Researcher: The target is a carrier domain-containing protein from Pseudomonadota: MPLQNQLIEMLAQILQLNASSVIIMDGGTPLLGAIPEFDSMAVVTIITALEERFGFVVDDDEIDASVFETVGSLTVFVEAKLQEG

The starting nanobody, numbered sequentially along its chain, is: QVQLVESGGGSVQAGGSLRLSCAASGSTSSIRSMAWFRQAPGKGREGVAVIGSGTYYADAVKGRFTISQDNAKNTLYLQMNSLKPEDTAMYYCAATRINLPPDLALNRFLANYWGQGTQVTVSS

Folding the sequences together gives this model.
Amino acid sequence: MPLQNQLIEMLAQILQLNASSVIIMDGGTPLLGAIPEFDSMAVVTIITALEERFGFVVDDDEIDASVFETVGSLTVFVEAKLQEG
Amino acid sequence: QVQLVESGGGSVQAGGSLRLSCAASGSTSSIRSMAWFRQAPGKGREGVAVIGSGTYYADAVKGRFTISQDNAKNTLYLQMNSLKPEDTAMYYCAATRINLPPDLALNRFLANYWGQGTQVTVSS
């Protein structure tokens, strides 16, 4: 499964998104500030889930709000982390 | 590109006061909010106060700490009164390029820029 689709599944589960919302998600889908469920707890939960799923560690200085702008920006971040390891 | 430099940390007895400063330089016009975080040994960084479209304080510091900025928004301040031993931590200045609701603005994973930190030690 493409990484972007894996991340969409993870987001849908964590954010409890309905199927109609998930079907239309793509790399351009805005996240932070656009989805009400995307609150502070969701940010922490997503990062924890990424660390567990992909086996990398995210330091505070590696990540910022720009990573969470869209599904695409999140995908690029995870791709970069995977290429480090 | 923004650089943040904290100062004003030190040692003080419980009940005392300190004022922290954070000087911002570089592309400061891109900053939408600034915040103070703190980190006690063995713990993660936690949000203390944020100033952006409004101000917000963590419950542990409400009524004791005051966040402010100068007119040019190049210097951020944290006035810390009635200090307690549990306030002992490394204090960090942080900034974001977007306006965020208070709970997100104090999320350590969303800051775009960080300072190096200044130590505050409160003895009983």

Modeller: All the structures and binding effects here are predicted by computation, not measured.

Researcher: What does the binder replacement R97N, in CDR3, do in the first round?

Modeller: It is predicted to improve binding, and it carries forward. The arginine only grazes target S66, and the smaller, neutral asparagine has no lasting target contact, so no new interaction accounts for the gain.

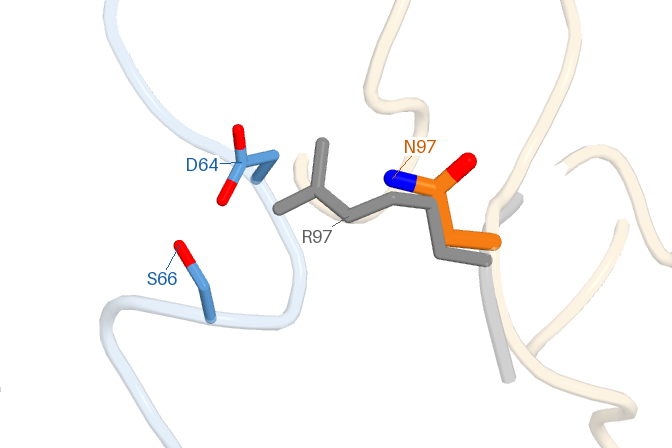
R97N near target D64 and S66, with the old side chain gray, the new one orange and target residues blue. These views use one predicted model apiece and draw its polar contacts as dashes; a bond that most other predictions lack is treated as absent in the text.

Researcher: What about adding P101D/F109R, also in CDR3?

Modeller: The pair is predicted to impair binding severely and is dropped. Binder P101 has no steady target contact, but F109 rests against target V43, V44, I47 and I63, with a backbone hydrogen bond to D64. The variant cannot be placed reliably. A charge probably suits that hydrophobic patch poorly, though this round cannot separate the replacements.

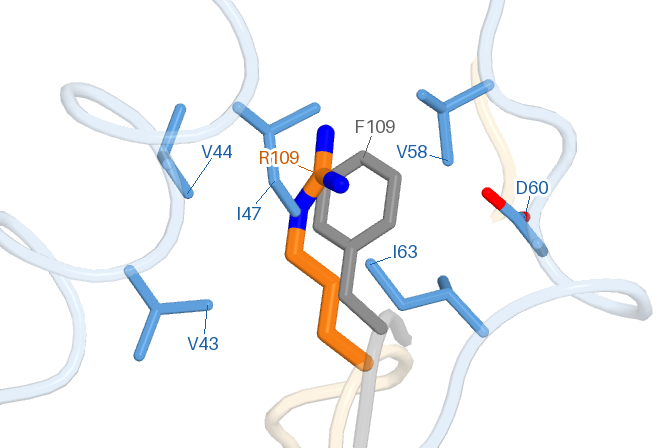
F109R laid onto the earlier design's pose, with target V43, V44, I47 and I63.

Researcher: And L110V, in the same loop?

Modeller: Predicted binding is greatly impaired, so leucine stays. It contacts target V43, A65 and F68, and its backbone hydrogen-bonds to that of A65. The variant's pose is uncertain, but valine, shorter and branched nearer the backbone, may fail to reach this nonpolar surface.

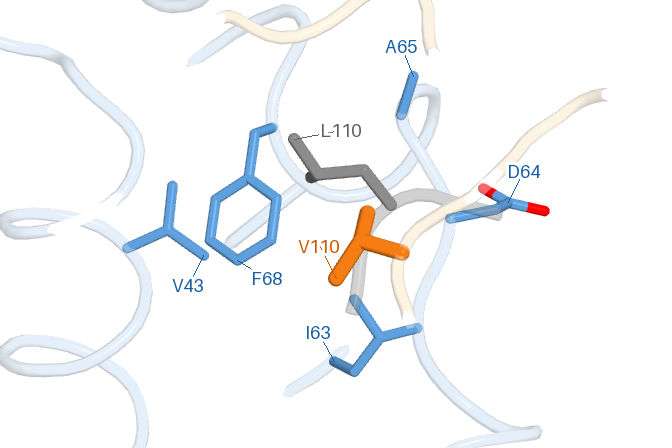
L110V with target V43, A65 and F68.

Researcher: How does I98W/F109Y fare?

Modeller: This pair is predicted to improve binding, and both join the best design so far. In CDR3, I98 touches only target A65, whereas the broad tryptophan also covers L32, S66 and E69. Tyrosine preserves the aromatic ring and the contacts of F109. The wider packing suggests that tryptophan contributes, but neither replacement appears alone.

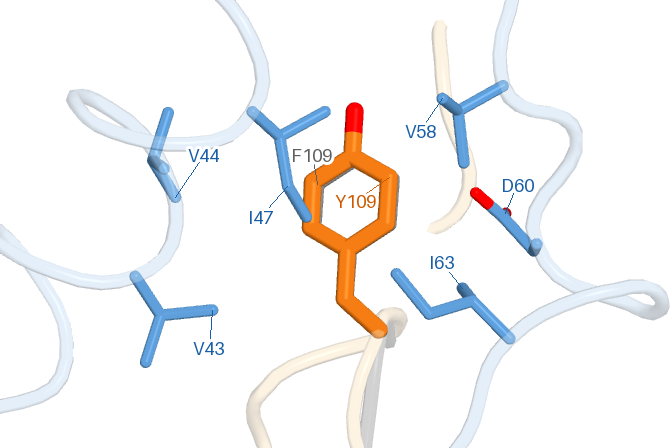
F109Y with target V43, V44, I47 and I63.

Researcher: What happens with N107E/Y109R?

Modeller: They are predicted to impair binding sharply, and neither is kept. CDR3 residue N107 hydrogen-bonds to the side chain and backbone of target S40 and touches V43, while Y109 covers the hydrophobic patch. No dependable pose emerges with the two charged residues, and either could be responsible.

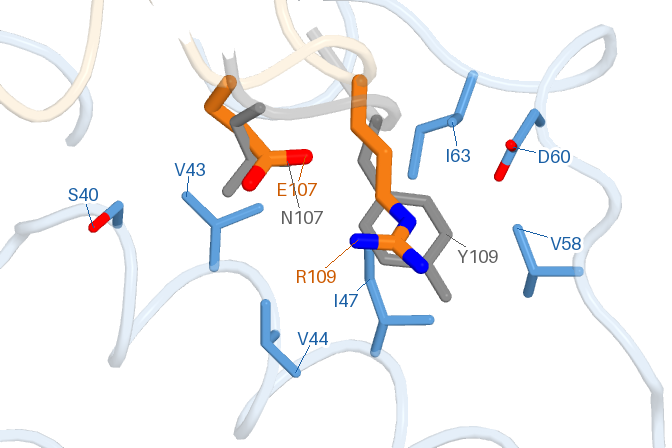
N107E/Y109R with target S40, V43, V44, I47 and I63.

Researcher: What does L110M do?

Modeller: Methionine is predicted to improve binding and is retained. Like leucine, it meets target V43, A65 and F68 and makes the backbone bond to A65. Its longer, more flexible chain may fit that surface better, although the unchanged partners leave this an inference. Elsewhere, binder D103 now lies near the similarly charged target D39.

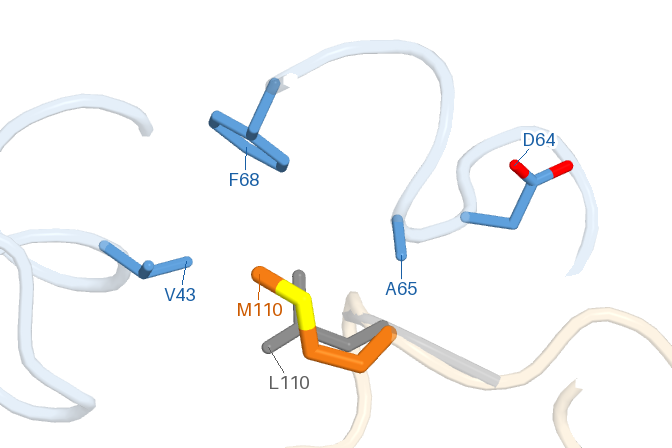
L110M with target V43, A65 and F68.

Researcher: And Y109R by itself?

Modeller: It is predicted to impair binding heavily, so tyrosine remains. Its ring lies against target V43, V44, I47 and I63, while the arginine variant has no trustworthy placement. This replacement is damaging even alone, which fits both earlier pairs containing R109 and suggests that the patch prefers an uncharged ring.

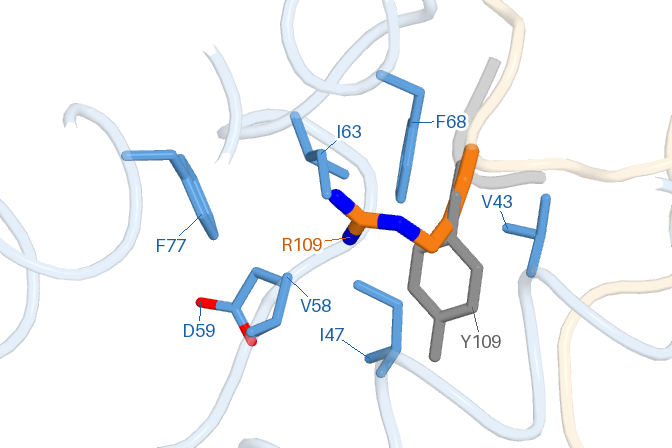
Y109R laid onto the earlier design's pose, with target V43, I47, V58, I63 and F68.

Researcher: How about T96V/W98M, both in CDR3?

Modeller: Predicted binding is about unchanged, and the best design so far stands. Neither threonine nor valine at 96 steadily touches the target. M98 keeps target A65 and E69 but gives up L32 and S66, while binder L104 picks up L32, which may compensate.

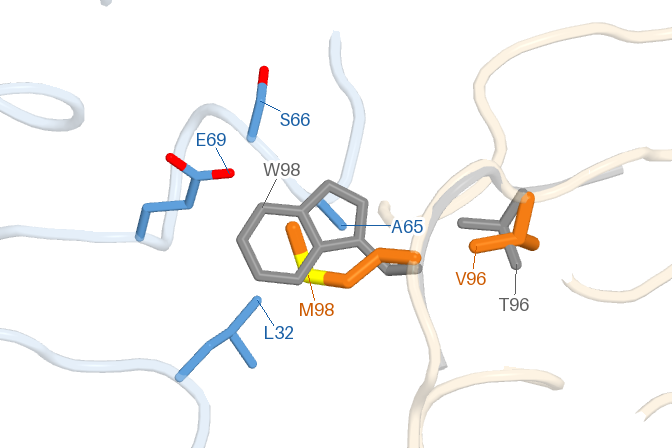
T96V/W98M with target L32, A65, S66 and E69.

Researcher: What if N97R restores the original arginine?

Modeller: That is predicted to impair binding greatly, so asparagine stays. Neither residue holds a target contact here, though the binder's framework W114 loses its packing against target D60. The effect may be indirect, perhaps through the shape of CDR3.

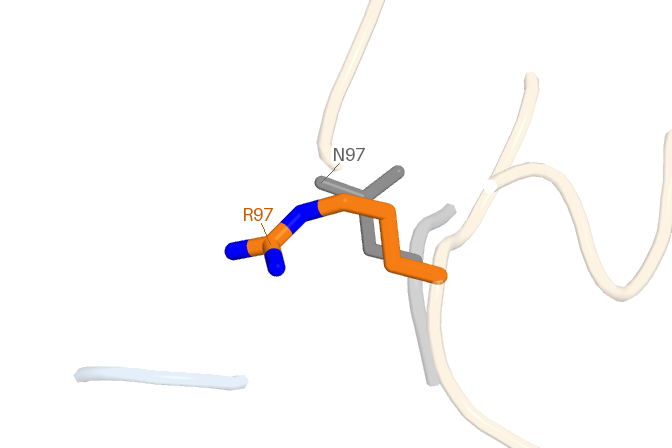
N97R, with no target residue close enough to be drawn.

Researcher: And the combination N97R/W98M?

Modeller: It is predicted to impair binding and is set aside. Position 97 still has no steady target partner, and methionine touches only target A65, where tryptophan also reaches L32, S66 and E69. The result fits the earlier preference for N97, although the reduced packing may matter too.

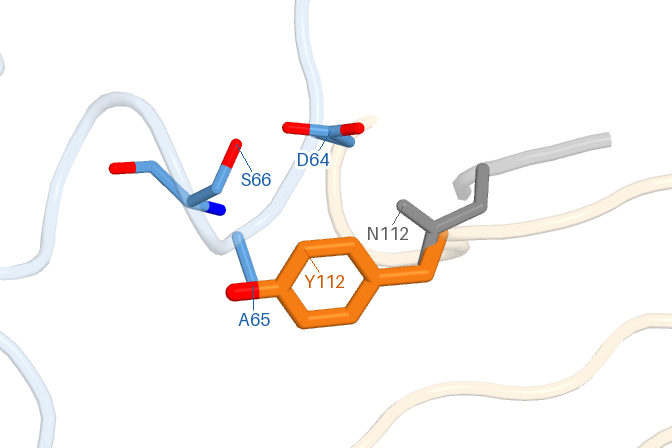
N112Y with target D64, A65 and S66.

Researcher: Taking N112Y separately, which comes just before that combination, how does it compare with the best design so far?

Modeller: N112Y is predicted to impair binding severely and is not kept, so N97R/W98M starts from the same design. N112, late in CDR3, sits against target D64. The tyrosine variant has no reliable pose, and its ring may simply be too bulky there.

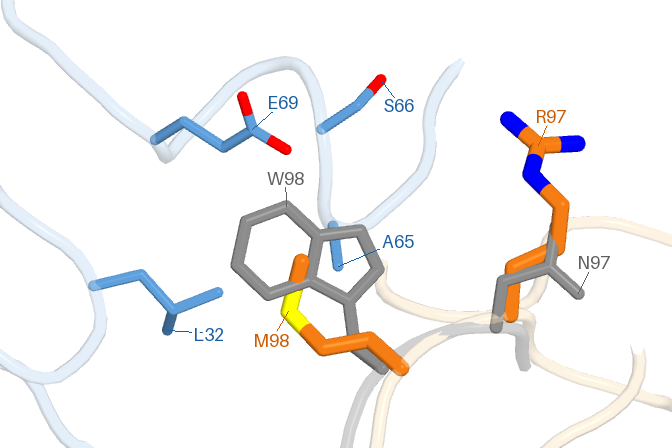
N97R/W98M with target L32, A65, S66 and E69.

Researcher: What does D103P do, in the middle of CDR3?

Modeller: Proline is predicted to impair binding drastically and is discarded. Although near the negative target D39, D103 nestles against S40 and hydrogen-bonds to it through both backbone and side chain. The variant's placement is unresolved, but proline lacks a backbone NH and a polar side chain, so it probably cannot sustain those bonds.

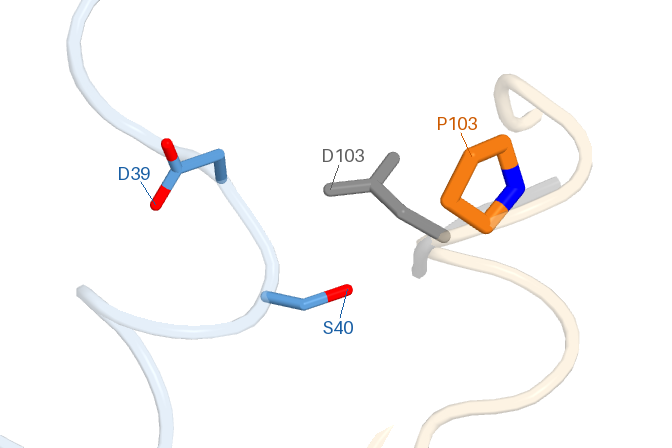
D103P with target D39 and S40.

Researcher: How does N107G fare?

Modeller: A large impairment of binding is predicted, so N107 remains. Its amide bonds to the side chain and backbone of target S40. Glycine gives no convincing pose, plausibly because it removes that amide and loosens the loop.

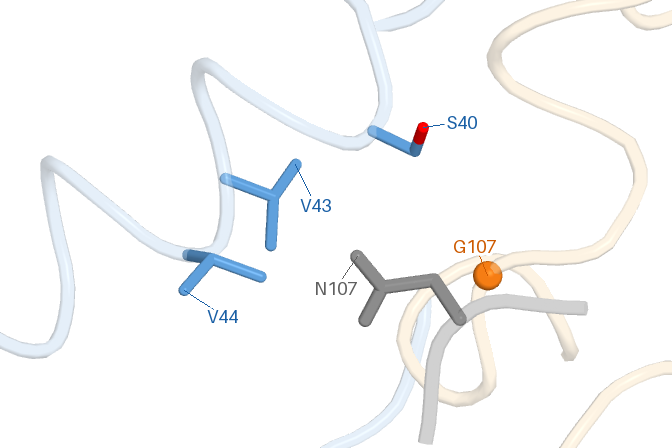
N107G with target S40, V43 and V44.

Researcher: What about W98L/L100M?

Modeller: Together they are predicted to impair binding greatly, and neither carries forward. L98 merely brushes target L32 and A65, in place of tryptophan's broad coverage, and M100 loses the contact that CDR3's L100 has with L32. In the binder framework, R45 gains a salt bridge to target D61 while W114 loses contact with it. Thinner packing is a likely cause, but each replacement's share is unknown.

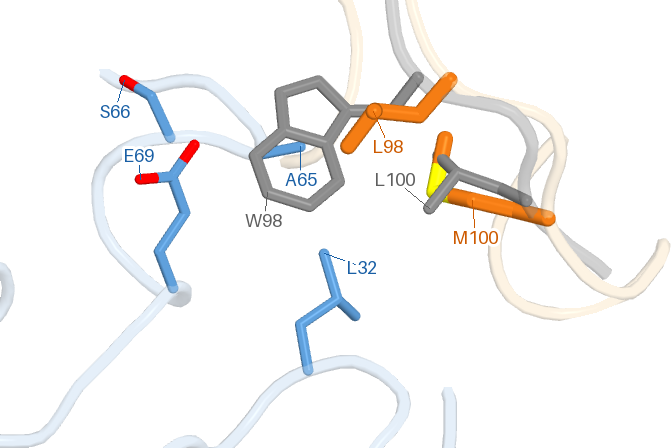
W98L/L100M with target L32, A65, S66 and E69.

Researcher: And R108K, in CDR3?

Modeller: Lysine is predicted to impair binding sharply, so arginine stays. Both lie against target D60 and form a salt bridge with it. However, binder Y109 loses target V44, and binder W114 loses D60. Arginine's broad, flat tip may help position the surrounding interface in a way that charge alone does not.

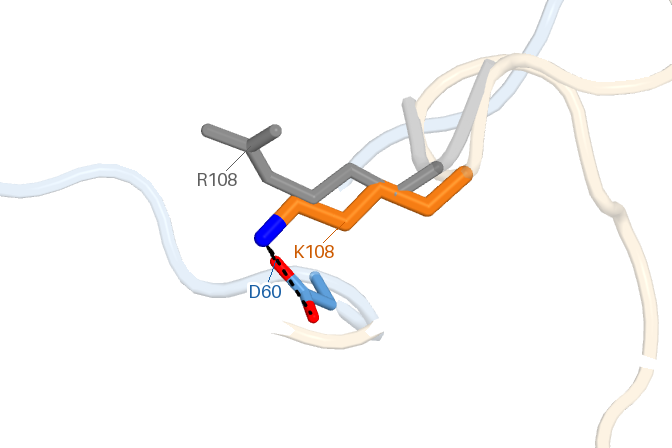
R108K with target D60.

Researcher: What happens with D103N?

Modeller: It is predicted to impair binding severely and is dropped. Asparagine keeps a similar size and removes the negative charge near target D39, yet the variant cannot be positioned with confidence. Aspartate's hydrogen bonding at target S40 may outweigh any repulsion.

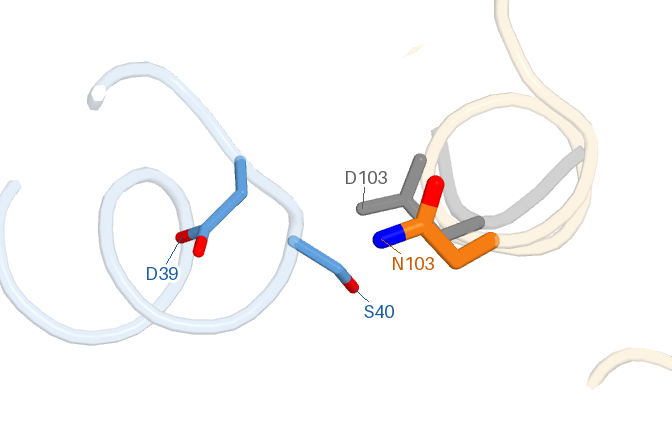
D103N with target D39 and S40.

Researcher: Which design is best overall?

Modeller: The one carrying R97N/I98W/F109Y/L110M, which has a confidently modelled interface and is predicted to improve binding greatly over the start: QVQLVESGGGSVQAGGSLRLSCAASGSTSSIRSMAWFRQAPGKGREGVAVIGSGTYYADAVKGRFTISQDNAKNTLYLQMNSLKPEDTAMYYCAATNWNLPPDLALNRYMANYWGQGTQVTVSS

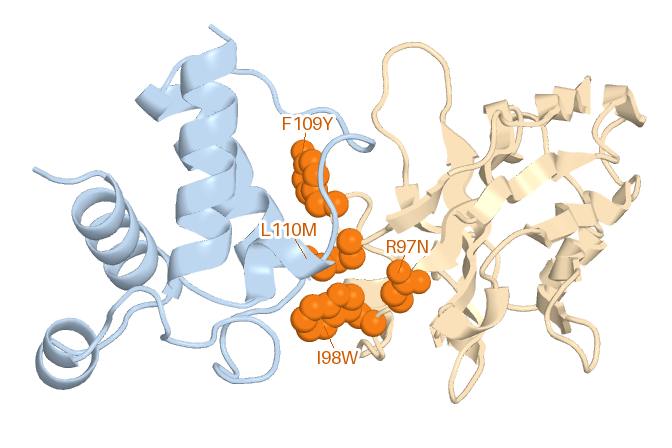
The whole final complex, with the target pale blue, the binder pale orange and the side chains of R97N/I98W/F109Y/L110M as orange spheres.

Researcher: What does this target want from a binder?

Modeller: The predictions favor a CDR3 that covers the target's nonpolar surface. That means an aromatic ring at binder 109 against target V43, V44, I47 and I63, and methionine at 110 against target V43, A65 and F68. Binder W98 and L100 extend the coverage to target L32, although M98 is tolerated alongside V96.

Around that core, they favor specific polar partners: binder D103 and N107 at target S40, R108 at target D60, and the compact N112 at target D64. Asparagine is also preferred at binder 97, despite having no steady contact.

They argue against arginine at 97 or 109, valine at 110, tyrosine at 112, proline at 103, glycine at 107 and the W98L/L100M pair. Even the conservative replacements D103N and R108K carry large predicted costs.